# Mutating a nanobody against a GyrI-like protein

The target is a GyrI-like domain-containing protein from Bacillaceae.

Target sequence: MLLSRRKSEIKHLVEPVKLIGAFKSSETKEDNGYWVCYEVRNFEDVPEGMVRLFTPAQMYAVLHYEGHASKIHQVYSHLHQWIEENGYNRLREKWSLEIYSKWTENEDNVKLCDPVD

Starting nanobody, numbered sequentially rather than by an antibody scheme: EVKLVESGGGLVQPGGSLRLSCAASGSNTYFRSIGWYRQTPGKQRDLVADILLFGFIYYGDSVKGRFTISRDNTKNTVYLQMNSLKPEDTAVYYCYGWSFSGDDYWGQGTQVTVSS

Predicted structure:
């Protein structure tokens, strides 16, 4: 992954360092795709070729998953079911976050964070 | 609207090869995962090969070492190279995409028949 190889260029990293994925569930094209990020304390000294992404304060429904990446579809199904059963609404136009402490071909350790109200 | 269109199926002799293609088109071709499933009559769809987030590839046990999945992002196309085909590989092969919006997309399927 290109960003992981450039981690040493990033100033103001929040410790402990974790890989953060960000995406929106909406079908609009404005913020399509999956953003691979590291969390920083501020946006000073952003390296060339990197961009900044601000995620405002937001309530999240969180599910912590540890296991094989091929099972994440089921895990999201359980998270979405929990959100509905507990009377929350998914905010499809807000950033969903995936906070990885481990991501390999054999095992992920990730918090799945869906924005809700 | 997203569409997945398979091609490349057909009749082939045991030991032969086929290459399946899945062309993705529409408003959003960014998939969290994309790959191939297959189904024989009366059974559930089984995973054949999948390209996951971060580019990790996963194969079903029965096809490891014989099938290869690959992707050409410039053509929004996913390929399944099937070598050393066996009669038990006979099935309808479906392209499958799982979007970041949470939606499942299935192609119409392409028949692969391995018979002498």
């Amino acid at each position: 992954m290109l960003l992981s190889r450039r981690k040493s260029e990033i100033k103001h990293l929040v410790e402990p360092v974790k890989l953060i994925g960000a995406f929106k569930s909406s079908e609009t094209k404005e913020d399509n795709g999956y953003w691979v990020c590291y969390e920083v304390r501020n946006f000073e000294d952003v390296p060339e070729g990197m961009v900044r992404l601000f995620t405002p304060a937001q309530m999240y429904a969180v599910l912590h998953y540890e296991g094989h990446a091929s099972k994440i579809h089921q895990v999201y199904s359980h998270l979405h079911q929990w959100i509905e059963e507990n009377g929350y609404n998914r905010l499809r136009e807000k950033w969903s976050l995936e906070i990885y402490s481990k991501w390999t071909e054999n095992e992920d350790n990730v918090k799945l964070c869906d924005p809700v109200d | 609207e997203v569409k997945l269109v398979e091609s490349g199926g057909g009749l082939v002799q045991p030991g032969g090869s086929l290459r399946l293609s899945c062309a993705a088109s529409g408003s959003n071709t960014y998939f969290r995962s994309i790959g191939w499933y297959r189904q024989t009559p009366g059974k559930q769809r089984d995973l054949v090969a999948d390209i996951l987030l971060f580019g990790f590839i996963y194969y079903g046990d029965s096809v490891k070492g014989r099938f290869t999945i690959s992707r050409d992002n410039t053509k929004n196309t996913v390929y399944l190279q099937m070598n050393s085909l066996k009669p038990e590989d006979t099935a309808v092969y479906y392209c499958y995409g799982w979007s970041f919006s949470g939606d499942d997309y299935w192609g119409q399927g392409t028949q692969v028949t391995v018979s002498s």

Every structure and outcome here is a computed prediction, not a laboratory measurement.

## Candidate 1: Y58I

Q: Is the Y58I variant worth pursuing for binding?

A: Not on this evidence; predicted binding is about unchanged. In the binder's CDR2, Y58 rests against target H68 and S70, while the smaller isoleucine only grazes S70. The ring appears dispensable. The starting design remains the baseline, the best design so far.

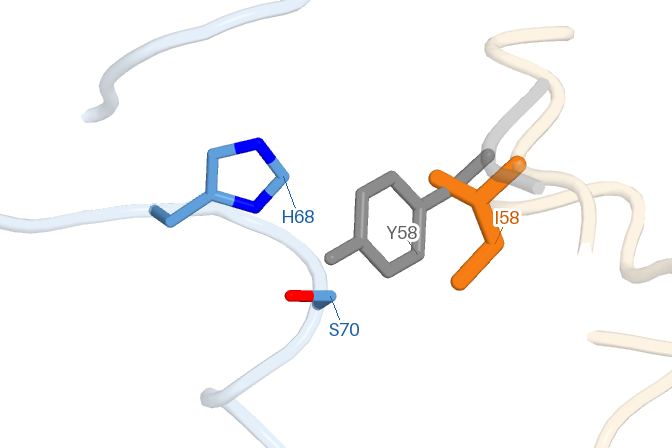
Y58I beside target H68 and S70, with the old side chain gray, the new one orange and target residues blue. Each close-up shows one of several predicted models, with close polar atoms joined by dashes; the discussion ignores those that don't recur across predictions.

## Candidate 2: Y96L

Q: Would Y96L make the nanobody bind any differently from the baseline?

A: No, it is predicted to bind much the same. Y96 in CDR3 hydrogen-bonds to H73 on a target helix. Leucine lacks the hydroxyl and hardly reaches H73, and binder W98 also loses its hydrogen bond there. These bonds seem to add little, though contacts shift elsewhere too. The baseline stands.

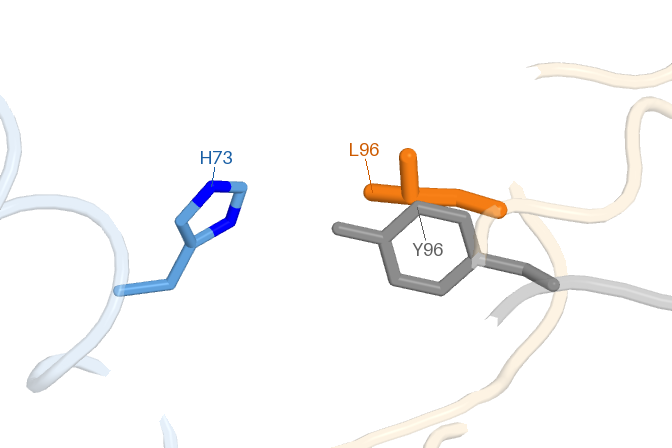
Y96L beside target H73.

## Candidate 3: F56R

Q: Up, down or flat: how does F56R affect binding?

A: Up, in the prediction. F56 in CDR2 lies against target loop residues T104 and E105. Arginine lies along target W103 and E105, hydrogen-bonds to the T104 backbone and forms a salt bridge with D108. A long, positive side chain probably suits this acidic stretch better than a neutral ring. F56R joins the baseline.

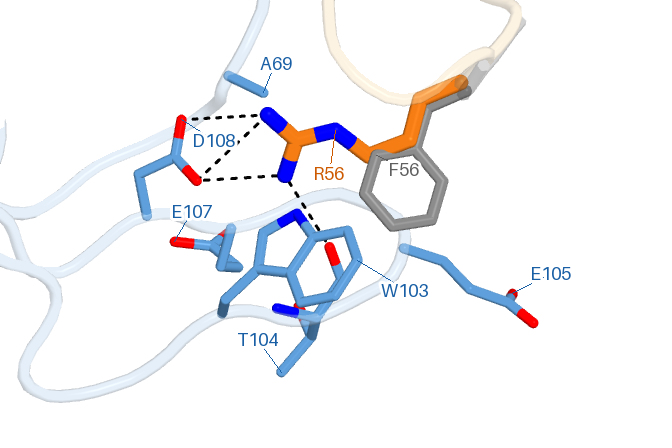
F56R among target A69, W103, T104, E105, E107 and D108.

## Candidate 4: L52F

Q: Is L52F worth pursuing for binding?

A: No, predicted binding is far worse. L52 in CDR2 sits against target helix residues A69 and S70. With phenylalanine, the complex cannot be modelled reliably, so its contacts are unknown. The ring may be too bulky for this spot. The baseline keeps leucine.

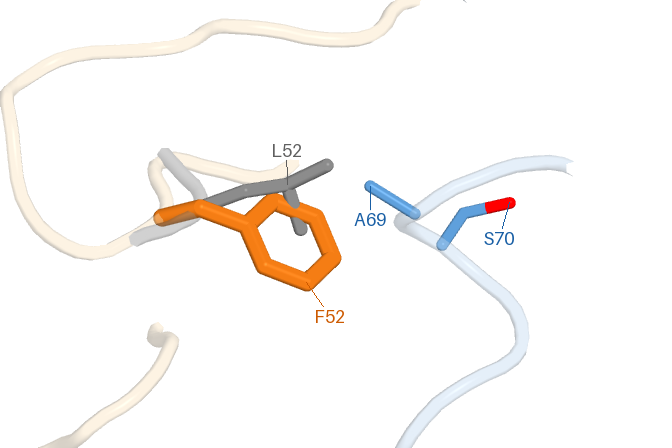
L52F near target A69 and S70.

## Candidate 5: Y30G

Q: Would Y30G change how strongly the nanobody binds?

A: No, essentially no change is expected. Y30 in CDR1 leans on target G33, whereas glycine makes no lasting contact. Removing the whole side chain costs little, suggesting a peripheral role. The mutation is not kept.

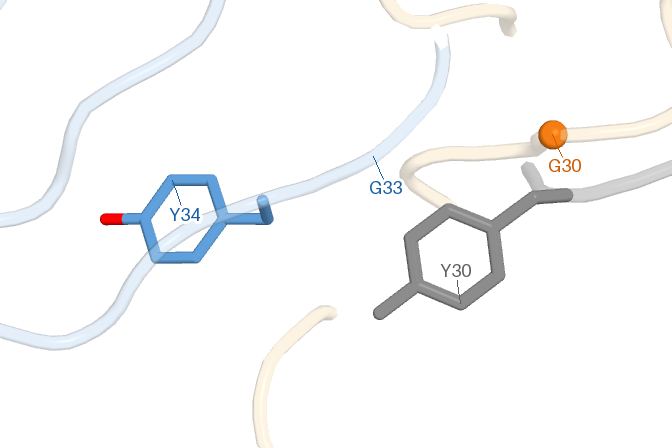
Y30G near target G33 and Y34.

## Candidate 6: R32N

Q: Does R32N send binding up, down or leave it flat?

A: Down, by a large predicted margin. R32 in CDR1 forms a salt bridge with E98 on a target strand. The variant has no trustworthy placement on the target, plausibly because short, neutral asparagine cannot replace that charge pairing. Arginine stays.

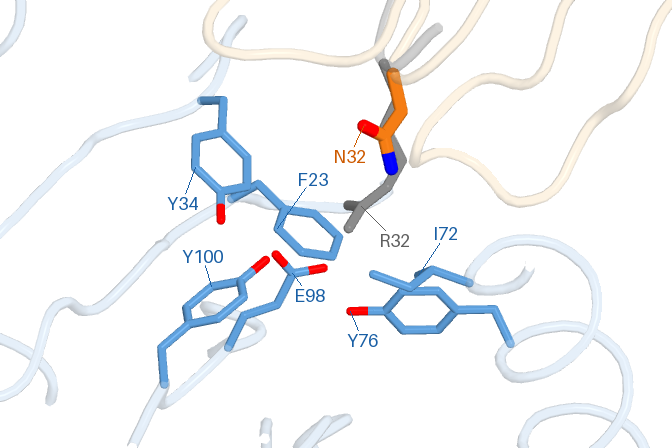
R32N with target F23, Y34, I72, Y76, E98 and Y100.

## Candidate 7: Y58T and F100N

Q: Is the Y58T plus F100N variant worth pursuing?

A: Not for binding, which is computed to be about the same. Threonine at 58 only brushes target H68 and S70, where tyrosine sat closely. In CDR3, F100 contacts target F23 and Y34. Asparagine keeps F23, hydrogen-bonds to the target G33 backbone and uses its own backbone to bond to target S25.

Elsewhere, CDR1 gains contacts while binder Y96 and W98 lose their bonds to target H73. Gains may offset losses, but the mutations' effects cannot be separated. Neither is kept.

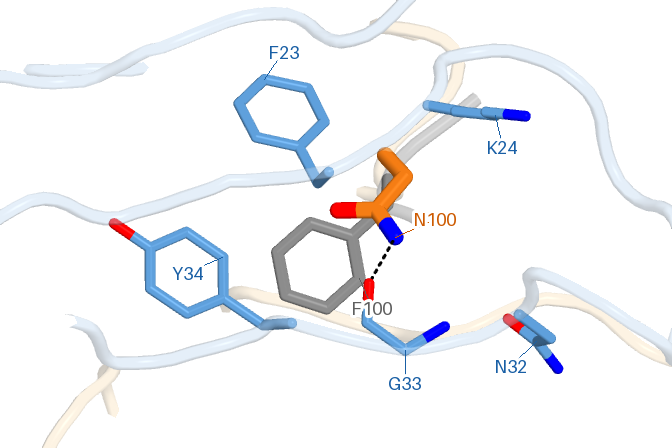
F100N with target F23, K24, N32, G33 and Y34.

## Candidate 8: W98F

Q: Would W98F leave the nanobody binding any differently from the baseline?

A: Yes, it is predicted to bind more strongly. W98 in CDR3 covers target helix residues I72, H73 and Y76 and hydrogen-bonds to H73. Phenylalanine keeps the H73 and Y76 packing without that bond, and binder Y96 and D104 lose their bonds to H73 too.

Meanwhile, binder R32 gains contact with target I72 and a hydrogen bond to target Y100, and the backbone of binder F100 bonds to target S25. The smaller ring may let its neighbours settle more favorably. W98F joins F56R in the baseline.

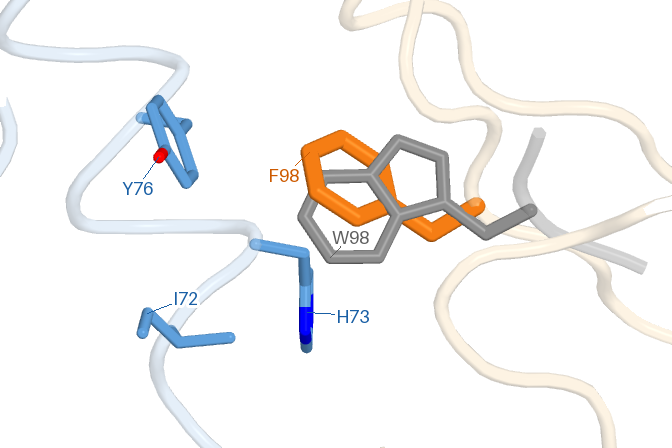
W98F against target I72, H73 and Y76.

## Candidate 9: G102L

Q: Up, down or flat: what does G102L do to binding?

A: Flat, as modelled. G102 in CDR3 only skims target H80 and R90, while leucine reaches target F23, S25, Y76 and H80. However, binder R32 loses its hold on target I72 and Y100, among other shifts, which may cancel the added packing. The baseline is unchanged.

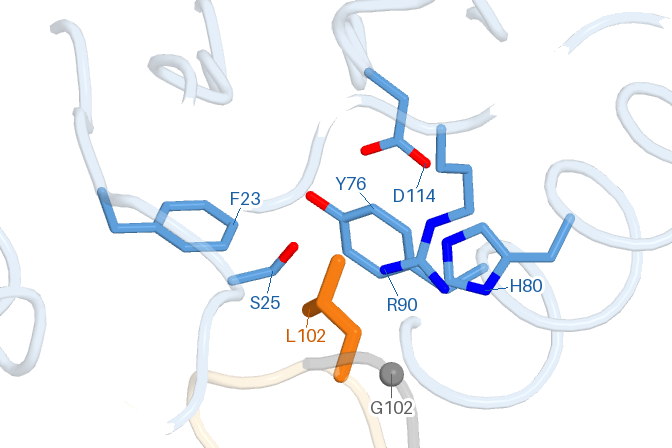
G102L among target F23, S25, Y76, H80, R90 and D114.

## Candidate 10: F100L

Q: Is F100L a mutation worth pursuing for binding?

A: No, it is predicted to bind worse. Leucine still meets target F23 and Y34 and adds G33, but the backbone hydrogen bond to target S25 disappears, as does the bond from binder S101 to target E27. Asparagine was tolerated in candidate 7, alongside Y58T, and made the S25 bond, so lost polar contacts may matter more than lost aromaticity. Binder F100 stays.

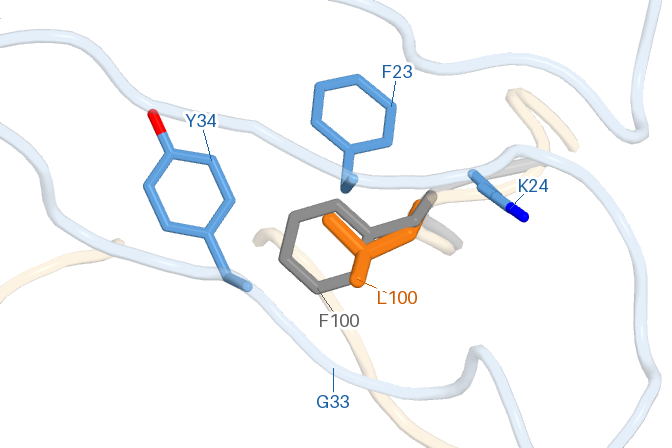
F100L with target F23, K24, G33 and Y34.

## Candidate 11: N28F

Q: Would the N28F variant bind any differently from the baseline?

A: No, not appreciably in the prediction. N28 in CDR1 is at the edge of contact with target E27, and phenylalanine finds no stable partner. Binder Y30 and S101 lose contacts at little apparent cost. The ring seems to have no surface to settle on, and is not adopted.

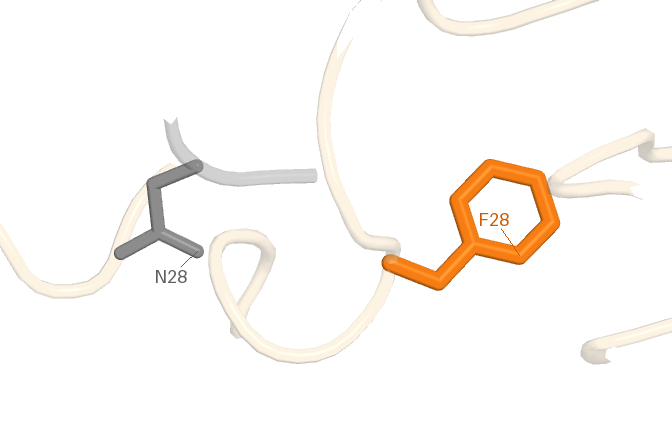
N28F, with the old binder laid onto the new pose and no target residue close enough to draw.

## Candidate 12: Y96S

Q: Is binding up, down or flat with Y96S?

A: Down, by prediction. In this baseline, Y96 rests against target H73 without a hydrogen bond. Serine loses that contact, and a regained bond from binder D104 to H73 does not make up for it. Since leucine was tolerated in the starting design, bulk probably matters more here than a hydroxyl. Tyrosine stays.

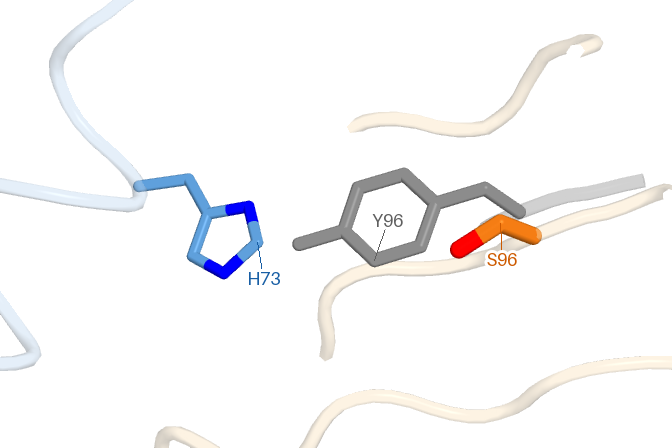
Y96S beside target H73.

## Candidate 13: F54I

Q: Is the F54I variant worth pursuing for binding?

A: No, it is expected to bind far worse. F54 in CDR2 nestles among target M1, L19, Y34, Y100 and W103, a hydrophobic, ring-rich cluster. No dependable bound structure emerges with isoleucine. Hydrophobicity alone appears insufficient, and the site probably needs the ring's reach and flat shape. F54 is retained.

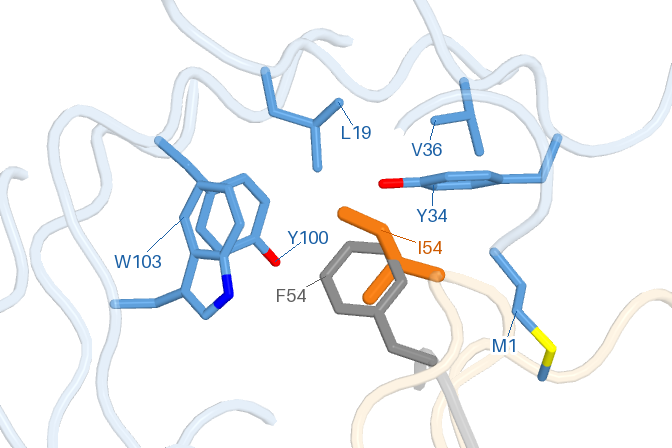
F54I among target M1, L19, Y34, V36, Y100 and W103.

## Candidate 14: F98M

Q: Would F98M alter binding relative to the baseline?

A: Yes, predicted binding is weaker. Methionine keeps target H73 but trades Y76 for I72. The hydrogen bonds that binder R32 and F100 gained with W98F vanish, and binder L52 loses target A69. A flexible chain may support this arrangement less well than a compact ring. The baseline keeps F98.

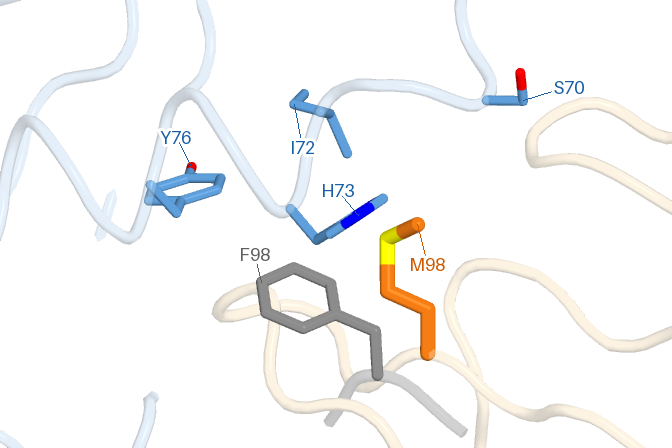
F98M beside target S70, I72, H73 and Y76.

## Candidate 15: R32V

Q: Up, down or flat: how does R32V affect binding?

A: Sharply down, in the prediction. Binder R32 now lies against target I72 and Y76, pairs with E98 and hydrogen-bonds to Y100. With valine, the binding arrangement is too uncertain to interpret. Like asparagine, valine lacks arginine's length and charge, the likely reason both fare so poorly. R32 stays.

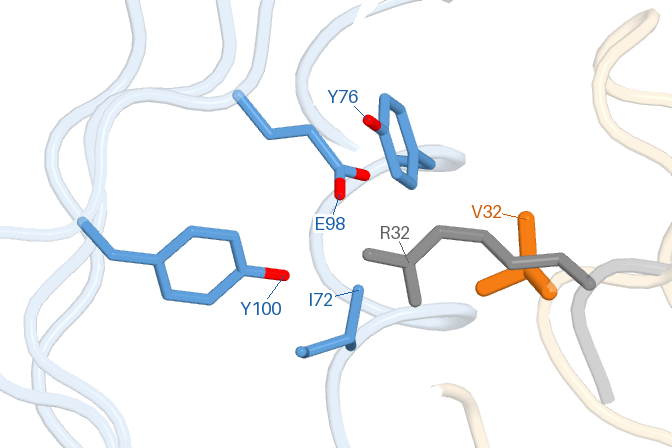
R32V with target I72, Y76, E98 and Y100.

## Candidate 16: L52I and Y58I

Q: Is the L52I plus Y58I variant worth pursuing?

A: Yes, it is predicted to bind better. Binder L52 sat against target A69 and S70, whereas I52 only grazes A69. Position 58 expands from target H68 alone to H68, A69, S70 and N106. Elsewhere, binder F54 loses target M1, and binder F100 loses its bond to target S25.

I58 may fill space that position 52 gives up. Y58I alone was neutral in the starting design and L52I is untested alone, so neither earns individual credit. Both enter the baseline.

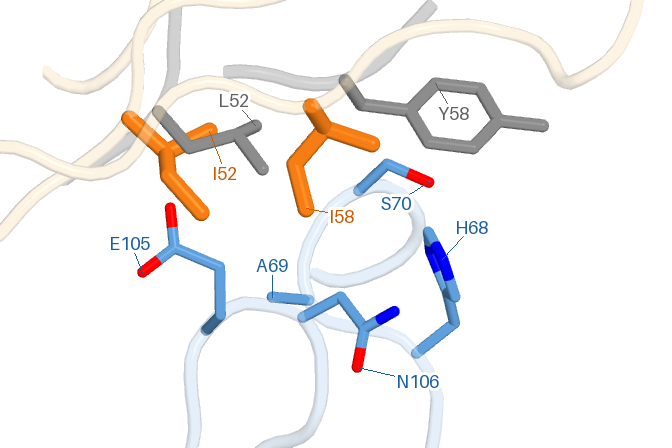
L52I and Y58I with target H68, A69, S70, E105 and N106.

## The resulting design

The best design carries L52I, F56R, Y58I and W98F. It is predicted to bind far better than the start, with a confidently modelled interface.

Final sequence: EVKLVESGGGLVQPGGSLRLSCAASGSNTYFRSIGWYRQTPGKQRDLVADIILFGRIIYGDSVKGRFTISRDNTKNTVYLQMNSLKPEDTAVYYCYGFSFSGDDYWGQGTQVTVSS

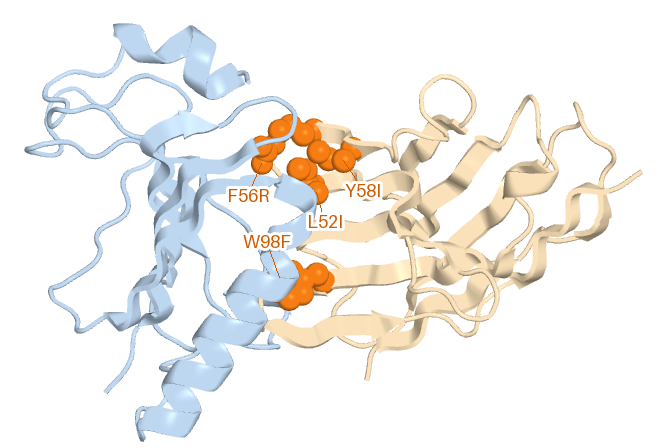
The whole final complex, with the target pale blue, the binder pale orange and side chains that differ from the start as orange spheres.

## What this target wants from a binder

The predictions favor two anchors on the binder: a long, positive arginine at 32 to reach target E98, and an aromatic phenylalanine at 54 among target L19, Y34, Y100 and W103.

Around these, they favor arginine at 56 beside target D108, and phenylalanine over tryptophan or methionine at 98, against target H73 and Y76. Isoleucines at 52 and 58 do well as a pair near target A69. Binder position 96 appears to need bulk, and 100 does better with phenylalanine than leucine against target F23 and Y34.

They argue most strongly against shortening either anchor or placing phenylalanine at 52. Adding hydrophobic bulk at binder 28 or 102 brings no predicted gain, and the side chain at 30 seems optional. Hydrogen bonds to target H73 also appear expendable, so a new contact is best judged together with what it does to its neighbours.